# A nanobody against a Brevibacillus DUF2642 domain-containing protein

The nanobody covers a surface of this Brevibacillus DUF2642 domain-containing protein made mostly of β-strands, bordered by a stretch of helix and by loops. Aliphatic side chains lie there among threonines, glutamines and charged residues.

Target sequence: MSFEDKLRSYLGETVEVITGYQVTTGVLIRVTDSTATILASAAPGYGSDQQVTFQQDRITYVRIV

Starting nanobody sequence: QVQLVESGGGVVQPGRSLRLSCAASGSTSSIDIMGWYRQAPGKQRELVASIAIEYGVINYADSVKGRFTISRDNSKNTMYLQMNSLKPEDTAVYYCYAIVIEDDDPYTSPVTVYWGQGTQVTVSS

Co-folded model of the target and the binder:
Amino acid sequence: MSFEDKLRSYLGETVEVITGYQVTTGVLIRVTDSTATILASAAPGYGSDQQVTFQQDRITYVRIV
Amino acid sequence: QVQLVESGGGVVQPGRSLRLSCAASGSTSSIDIMGWYRQAPGKQRELVASIAIEYGVINYADSVKGRFTISRDNSKNTMYLQMNSLKPEDTAVYYCYAIVIEDDDPYTSPVTVYWGQGTQVTVSS
Repeated sequence: MSFEDKLRSYLGETVEVITGYQVTTGVLIRVTDSTATILASAAPGYGSDQQVTFQQDRITYVRIV
Repeated sequence: QVQLVESGGGVVQPGRSLRLSCAASGSTSSIDIMGWYRQAPGKQRELVASIAIEYGVINYADSVKGRFTISRDNSKNTMYLQMNSLKPEDTAVYYCYAIVIEDDDPYTSPVTVYWGQGTQVTVSS
């Protein structure tokens, strides 16, 4: 199973995306052949949804929260 | 552009079942992800189940795996949550939601989240 395929299996999940020392948490909403996009809304967030897109080759790992 | 209406909530005894429905209308062919969240009193809203439409990927929270089943009827634009073996811990307002991604550009596409009004589920003797 490729990293891309594993990511697609997490679509709709709340995930942590780890890039080096940084952790970004959000709902995995899109996976392409080279990117992954999460919707990183703060838990008390009001209208400021933060869409964050990562290059897959810069991701250290992803885990479900 | 998308409207969501939940139904099927109620008061039931532990161990019983309920089936929730979420009827979608409007631009429903553009929905990328649908699912259910719930919010118990004094707690944060938590994911229950989701469907990624294009890939048919279904995911469940650990607390409901084996008891809840999400499904869709495309001909009726309706999503269901079959809730079996209900526990008092399942008591919450259940919300259906839909995520629409307007474009294919992974960096600039607008993302919109639609929520239903919520339906109360109470599991109590």

All structures and binding effects here are computed predictions, and none comes from experiment. Numbering runs sequentially along each chain rather than by an antibody scheme. Each variant is built on and compared with the parent, the best design so far, and its edits carry forward only if it becomes the new parent.

## A52V + N59I

In the binder's CDR2, A52 rests against target L11, while N59 hydrogen-bonds to the backbone of target S9 and L11 and touches E13. This pair of edits is predicted to strongly disfavor binding, and no reliable complex emerges. Isoleucine cannot make the amide's hydrogen bonds, and valine may crowd L11, so either could be responsible.

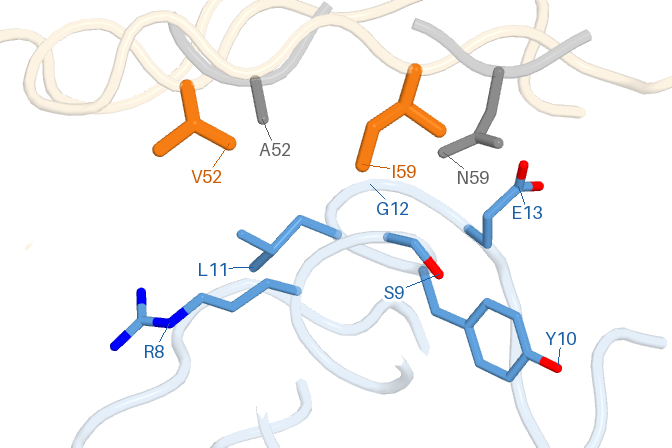
A52V and N59I beside target residues R8 through E13, with old side chains gray, new ones orange and target residues blue. These views use one predicted model apiece and draw its polar contacts as dashes; the text follows the consensus of the predictions, so the two can differ.

## Y97T

Binder Y97, at the base of CDR3, only grazes target G12. Predicted affinity after Y97T stands below that of the parent, and the binder's placement becomes uncertain. So slight a contact hardly explains the loss; the ring may instead support the binder's own structure.

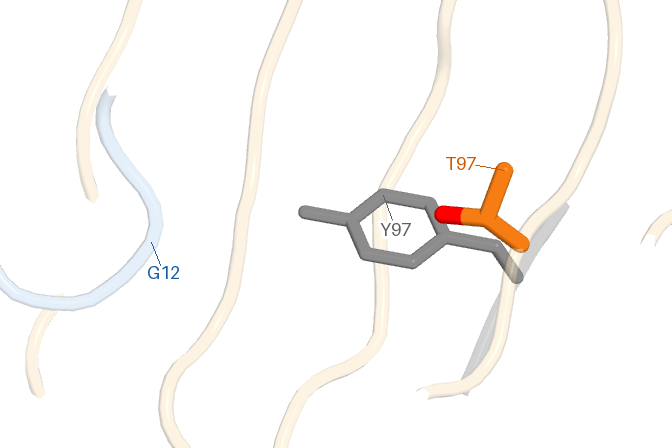
Y97T near target G12.

## D103G

Binder D103 in CDR3 hydrogen-bonds to target R30 through its backbone. In the D103G variant, the modelled interaction is strengthened, and this design becomes the parent. Glycine keeps the same bond, which needs no side chain. Its greater backbone freedom may let the loop settle more comfortably.

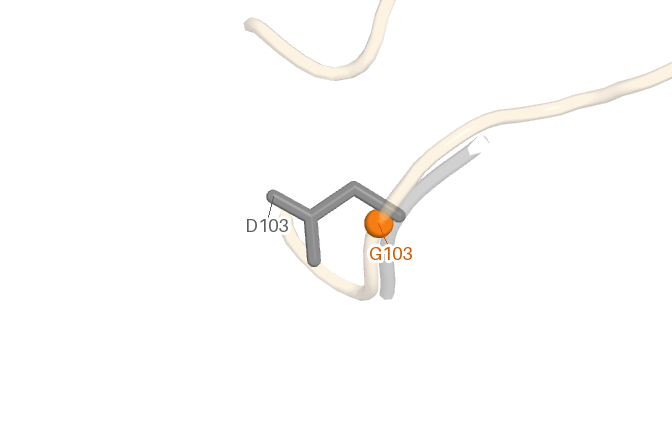
D103G, with no target residue close enough to be drawn.

## I101D

Binder I101 in CDR3 lies against target I29 and R30. When I101D is introduced into the parent, predicted binding declines sharply, with no dependable pose. Although aspartate could in principle pair with arginine, the site appears to need a nonpolar group against I29.

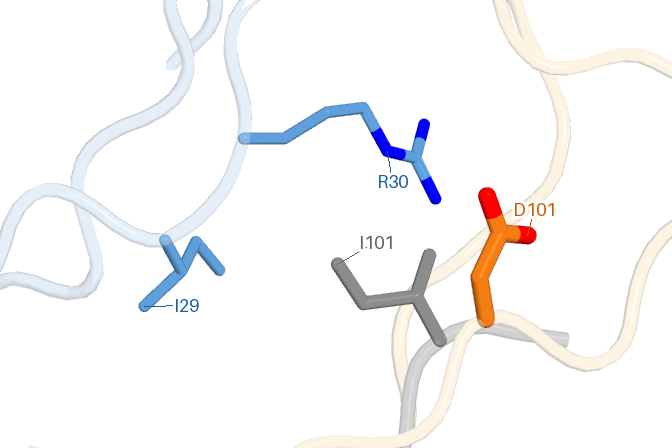
I101D beside target I29 and R30.

## Y107L

Binder Y107 in CDR3 covers target T35 and T53 and hydrogen-bonds to Q55. By the predictions, Y107L is a large loss for binding, and the complex is poorly defined. Leucine lacks both the flat ring and the hydroxyl, which suggests that hydrophobicity alone is insufficient here.

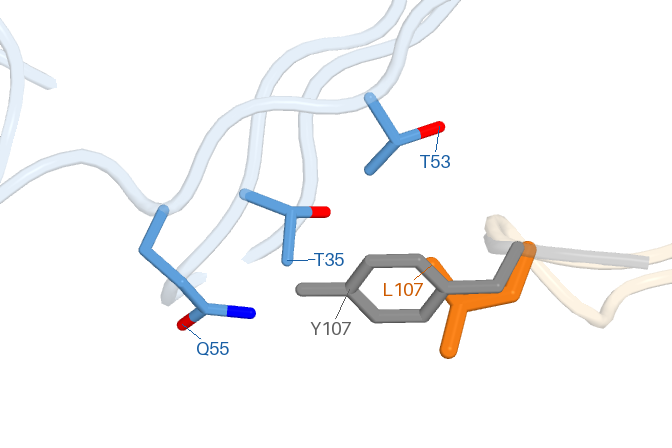
Y107L beside target T35, T53 and Q55.

## I101T + S109Y

Binder I101 contacts target I29 and R30, and S109, further along CDR3, makes a backbone hydrogen bond to target Q51. Modelled together, these edits hurt binding badly and leave no credible pose. Threonine may weaken the nonpolar packing, or tyrosine may be too bulky; their effects cannot be separated.

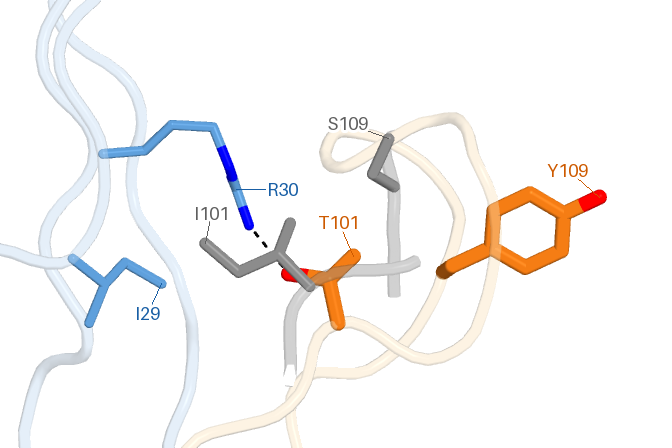
I101T and S109Y with target I29 and R30.

## Y55E + S109Q

Binder Y55 in CDR2 hydrogen-bonds to target R8 and leans on R8 and L11, while binder S109 holds target Q51 through its backbone. These edits are predicted to favor binding, and both join D103G in the parent.

Q109 keeps the backbone bond and adds hydrogen bonds to target R30, T37 and Q51. E55 still touches L11 but releases R8. Binder G103 also loses its bond to R30, and binder V111 its contact with Q51. The longer amide's reach across the polar strands plausibly outweighs these losses, though neither edit is tested alone.

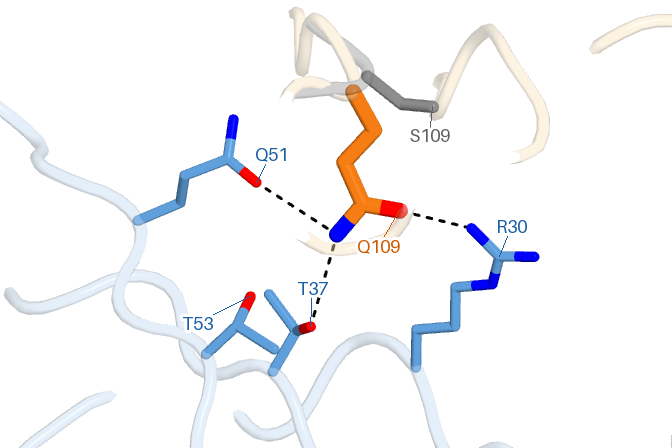
S109Q among target R30, T37, Q51 and T53.

## Y107P + V113R

In CDR3, binder Y107 engages target T35, T53 and Q55, and binder V113 touches target P44. Computed affinity after Y107P + V113R stands far below that of the parent.

P107 retains only T53. R113 meets target L39 and forms a salt bridge with D49, while binder D104 gains a salt bridge to target R30 and binder V111 regains target Q51. However, hydrogen bonds vanish from binder P106 to target T53 and from binder Q109 to target R30 and T37. Proline may distort the loop beyond what the new charge pairs can repay, although arginine could share the blame.

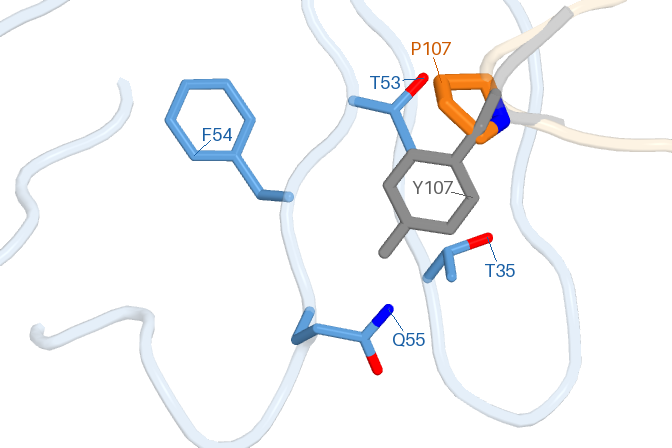
Y107P beside target T35, T53, F54 and Q55.

## D32N

Binder D32 in CDR1 has no lasting contact with the target. In the D32N variant, the predicted interaction is preserved, and the parent is unchanged. Asparagine likewise finds no steady partner, so this charge probably matters little.

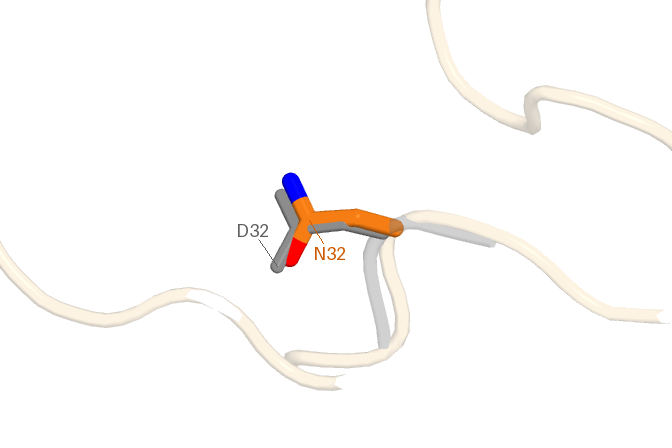
D32N, with no target residue near enough to show.

## S50N

Binder S50 in CDR2 sits against target G12. When S50N enters the parent, modelled binding declines steeply, and the binder cannot be placed with confidence. A glycine allows close approach to the target backbone, probably leaving too little room for asparagine.

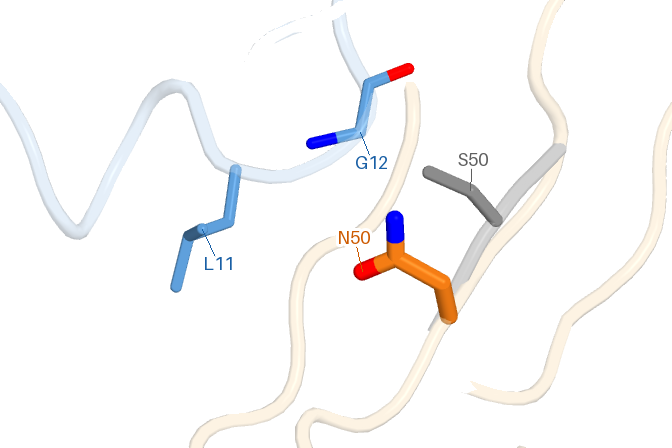
S50N beside target L11 and G12.

## P106A

Binder P106 in CDR3 rests on target T35 and makes a backbone hydrogen bond to T53. P106A amounts to a major predicted loss for binding, with no settled pose. Alanine could make the same backbone bond, so the ring's packing or rigidity is the likelier missing ingredient.

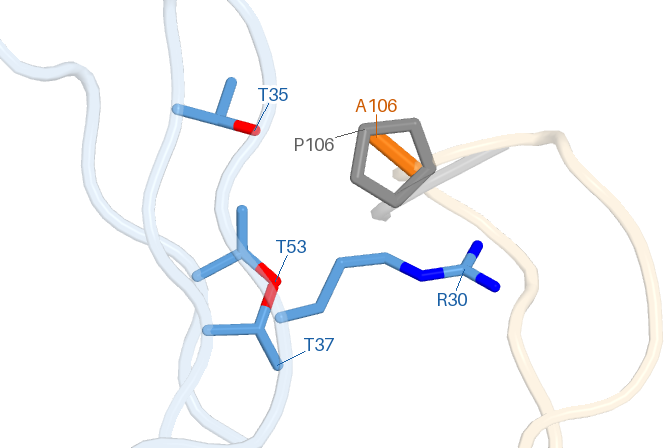
P106A among target R30, T35, T37 and T53.

## G103Q + Y107L

Binder G103 now only brushes target R30, while binder Y107 spans target T35, T53 and Q55. Evaluated computationally, this combination hurts binding severely and yields no trustworthy complex. Y107L was damaging alone in an earlier parent and could account for the result, leaving the effect of G103Q unknown.

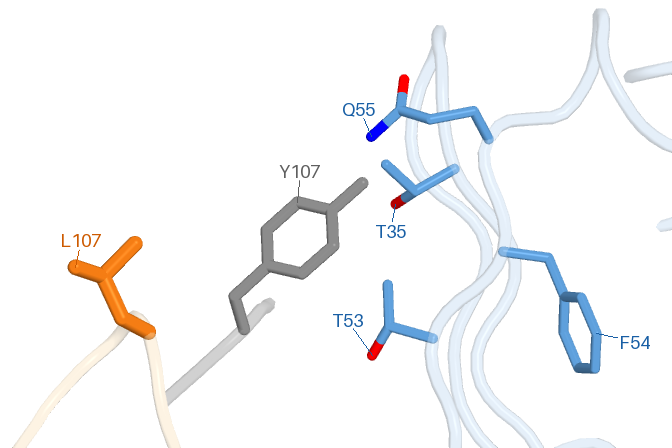
Y107L with target T35, T53, F54 and Q55.

## I101L + D104Y

In CDR3, binder I101 presses on target I29 and R30, and binder D104 makes only glancing contact with R30. These edits are predicted to disfavor binding heavily, and no clear pose results. Leucine's different branching may fit poorly, or tyrosine may upset the loop while removing a negative charge near R30.

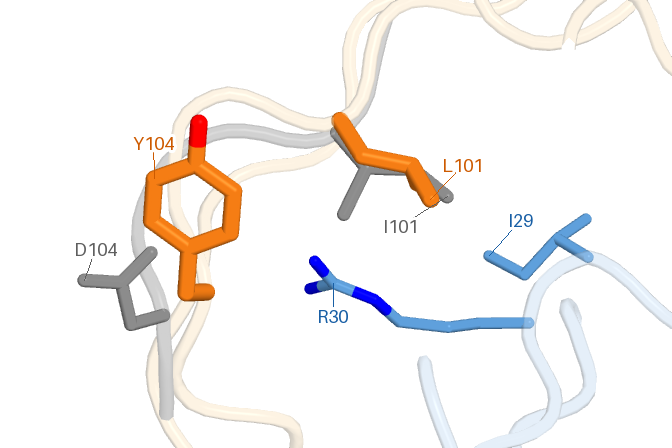
I101L and D104Y beside target I29 and R30.

## P110K

Binder P110 in CDR3 lightly touches target Q51. Predicted affinity after P110K stands above that of the parent, and the edit is carried forward. Lysine's contact with Q51 is equally faint, but binder G103 recovers its backbone hydrogen bond to target R30. The benefit therefore seems indirect, perhaps a loop adjustment once proline's constraint is lifted.

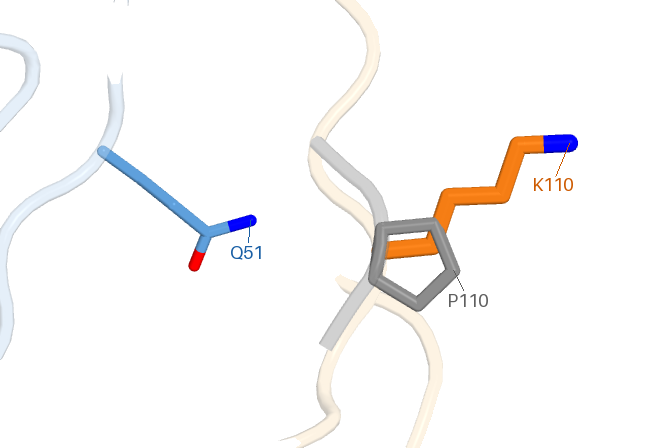
P110K near target Q51.

## Y107W

Binder Y107 lies over target T35 and T53, with a hydrogen bond to Q55. In the Y107W variant, the computed interaction is preserved, and the parent keeps tyrosine. Tryptophan contacts target T35, T53, F54 and Q55, and binder V111 regains target Q51. Broader aromatic packing apparently offsets the lost hydrogen bond.

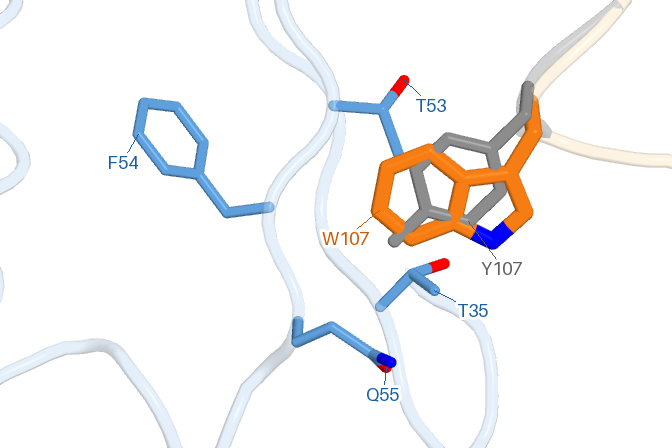
Y107W beside target T35, T53, F54 and Q55.

## P106N

Binder P106 touches target T35 and bonds to T53 through its backbone. With P106N in the parent, predicted binding declines greatly, and no convincing arrangement appears. Asparagine fares as alanine did, supporting the inference that proline's ring shapes or seats this part of CDR3.

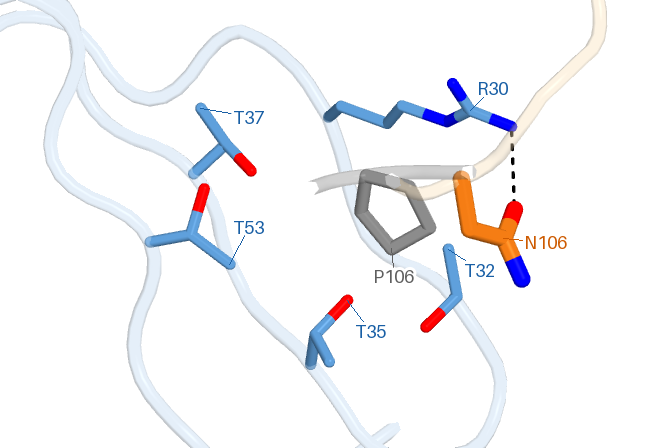
P106N among target R30, T32, T35, T37 and T53.

## N59Q

Binder N59 in CDR2 hydrogen-bonds to the backbone of target S9 and L11 and lies against E13. In the modelling, N59Q is a large loss for binding, with no reliable pose. Glutamine keeps the amide but adds a methylene, probably misaligning it with backbone partners that have little freedom to move.

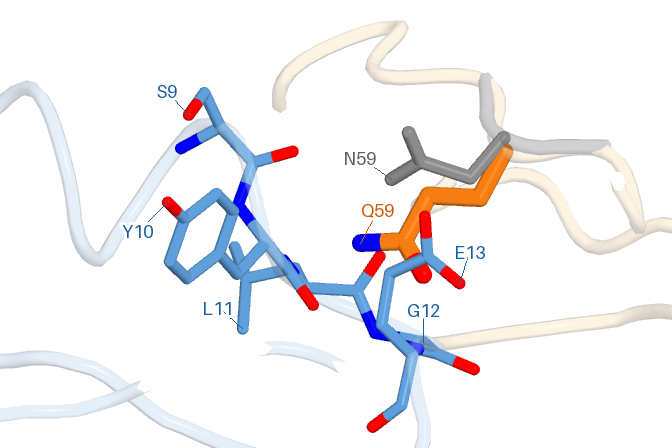
N59Q laid onto the parent's pose, beside target residues S9 through E13.

## What this target wants from a binder

The best design carries Y55E + D103G + S109Q + P110K. It is predicted to bind far better than the starting nanobody, and its interface is modelled with confidence.

Final nanobody sequence: QVQLVESGGGVVQPGRSLRLSCAASGSTSSIDIMGWYRQAPGKQRELVASIAIEEGVINYADSVKGRFTISRDNSKNTMYLQMNSLKPEDTAVYYCYAIVIEGDDPYTQKVTVYWGQGTQVTVSS

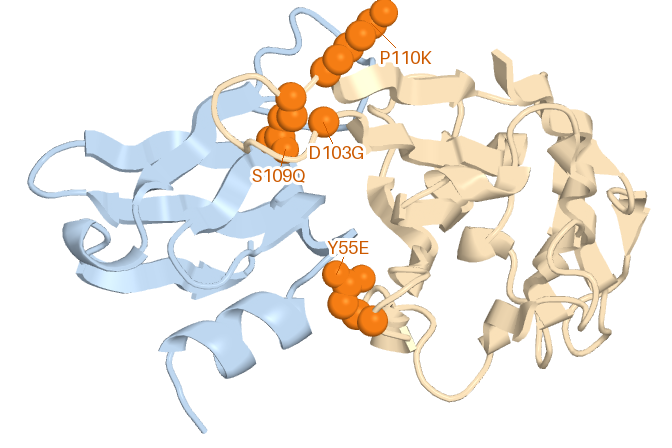
The whole final complex, with the target pale blue, the binder pale orange and side chains that differ from the start as orange spheres.

Against target S9 through E13, the predictions favor a closely fitted CDR2: a small serine at binder position 50 and asparagine at 59, whose length seems to suit the target backbone. Around target I29 and L39, the modelled interface is aliphatic, with binder I33, I99, I101 and V111. Isoleucine is the safest choice at 101, although only aspartate is tested there alone. Binder Y37, V113 and W115 complete the interface at target P44.

Across the polar strands, the predictions favor proline at binder position 106 and an aromatic ring, tyrosine or tryptophan, at 107. Glutamine at 109, introduced with glutamate at 55, supplies hydrogen bonds to target R30, T37 and Q51. Glycine at 103 and lysine at 110 appear to help through loop geometry.

The predictions argue against enlarging binder residues 50 or 59, placing a negative charge at 101, or removing the rings at 97, 106 or 107. Even a conservative edit can be costly where the modelled fit is close.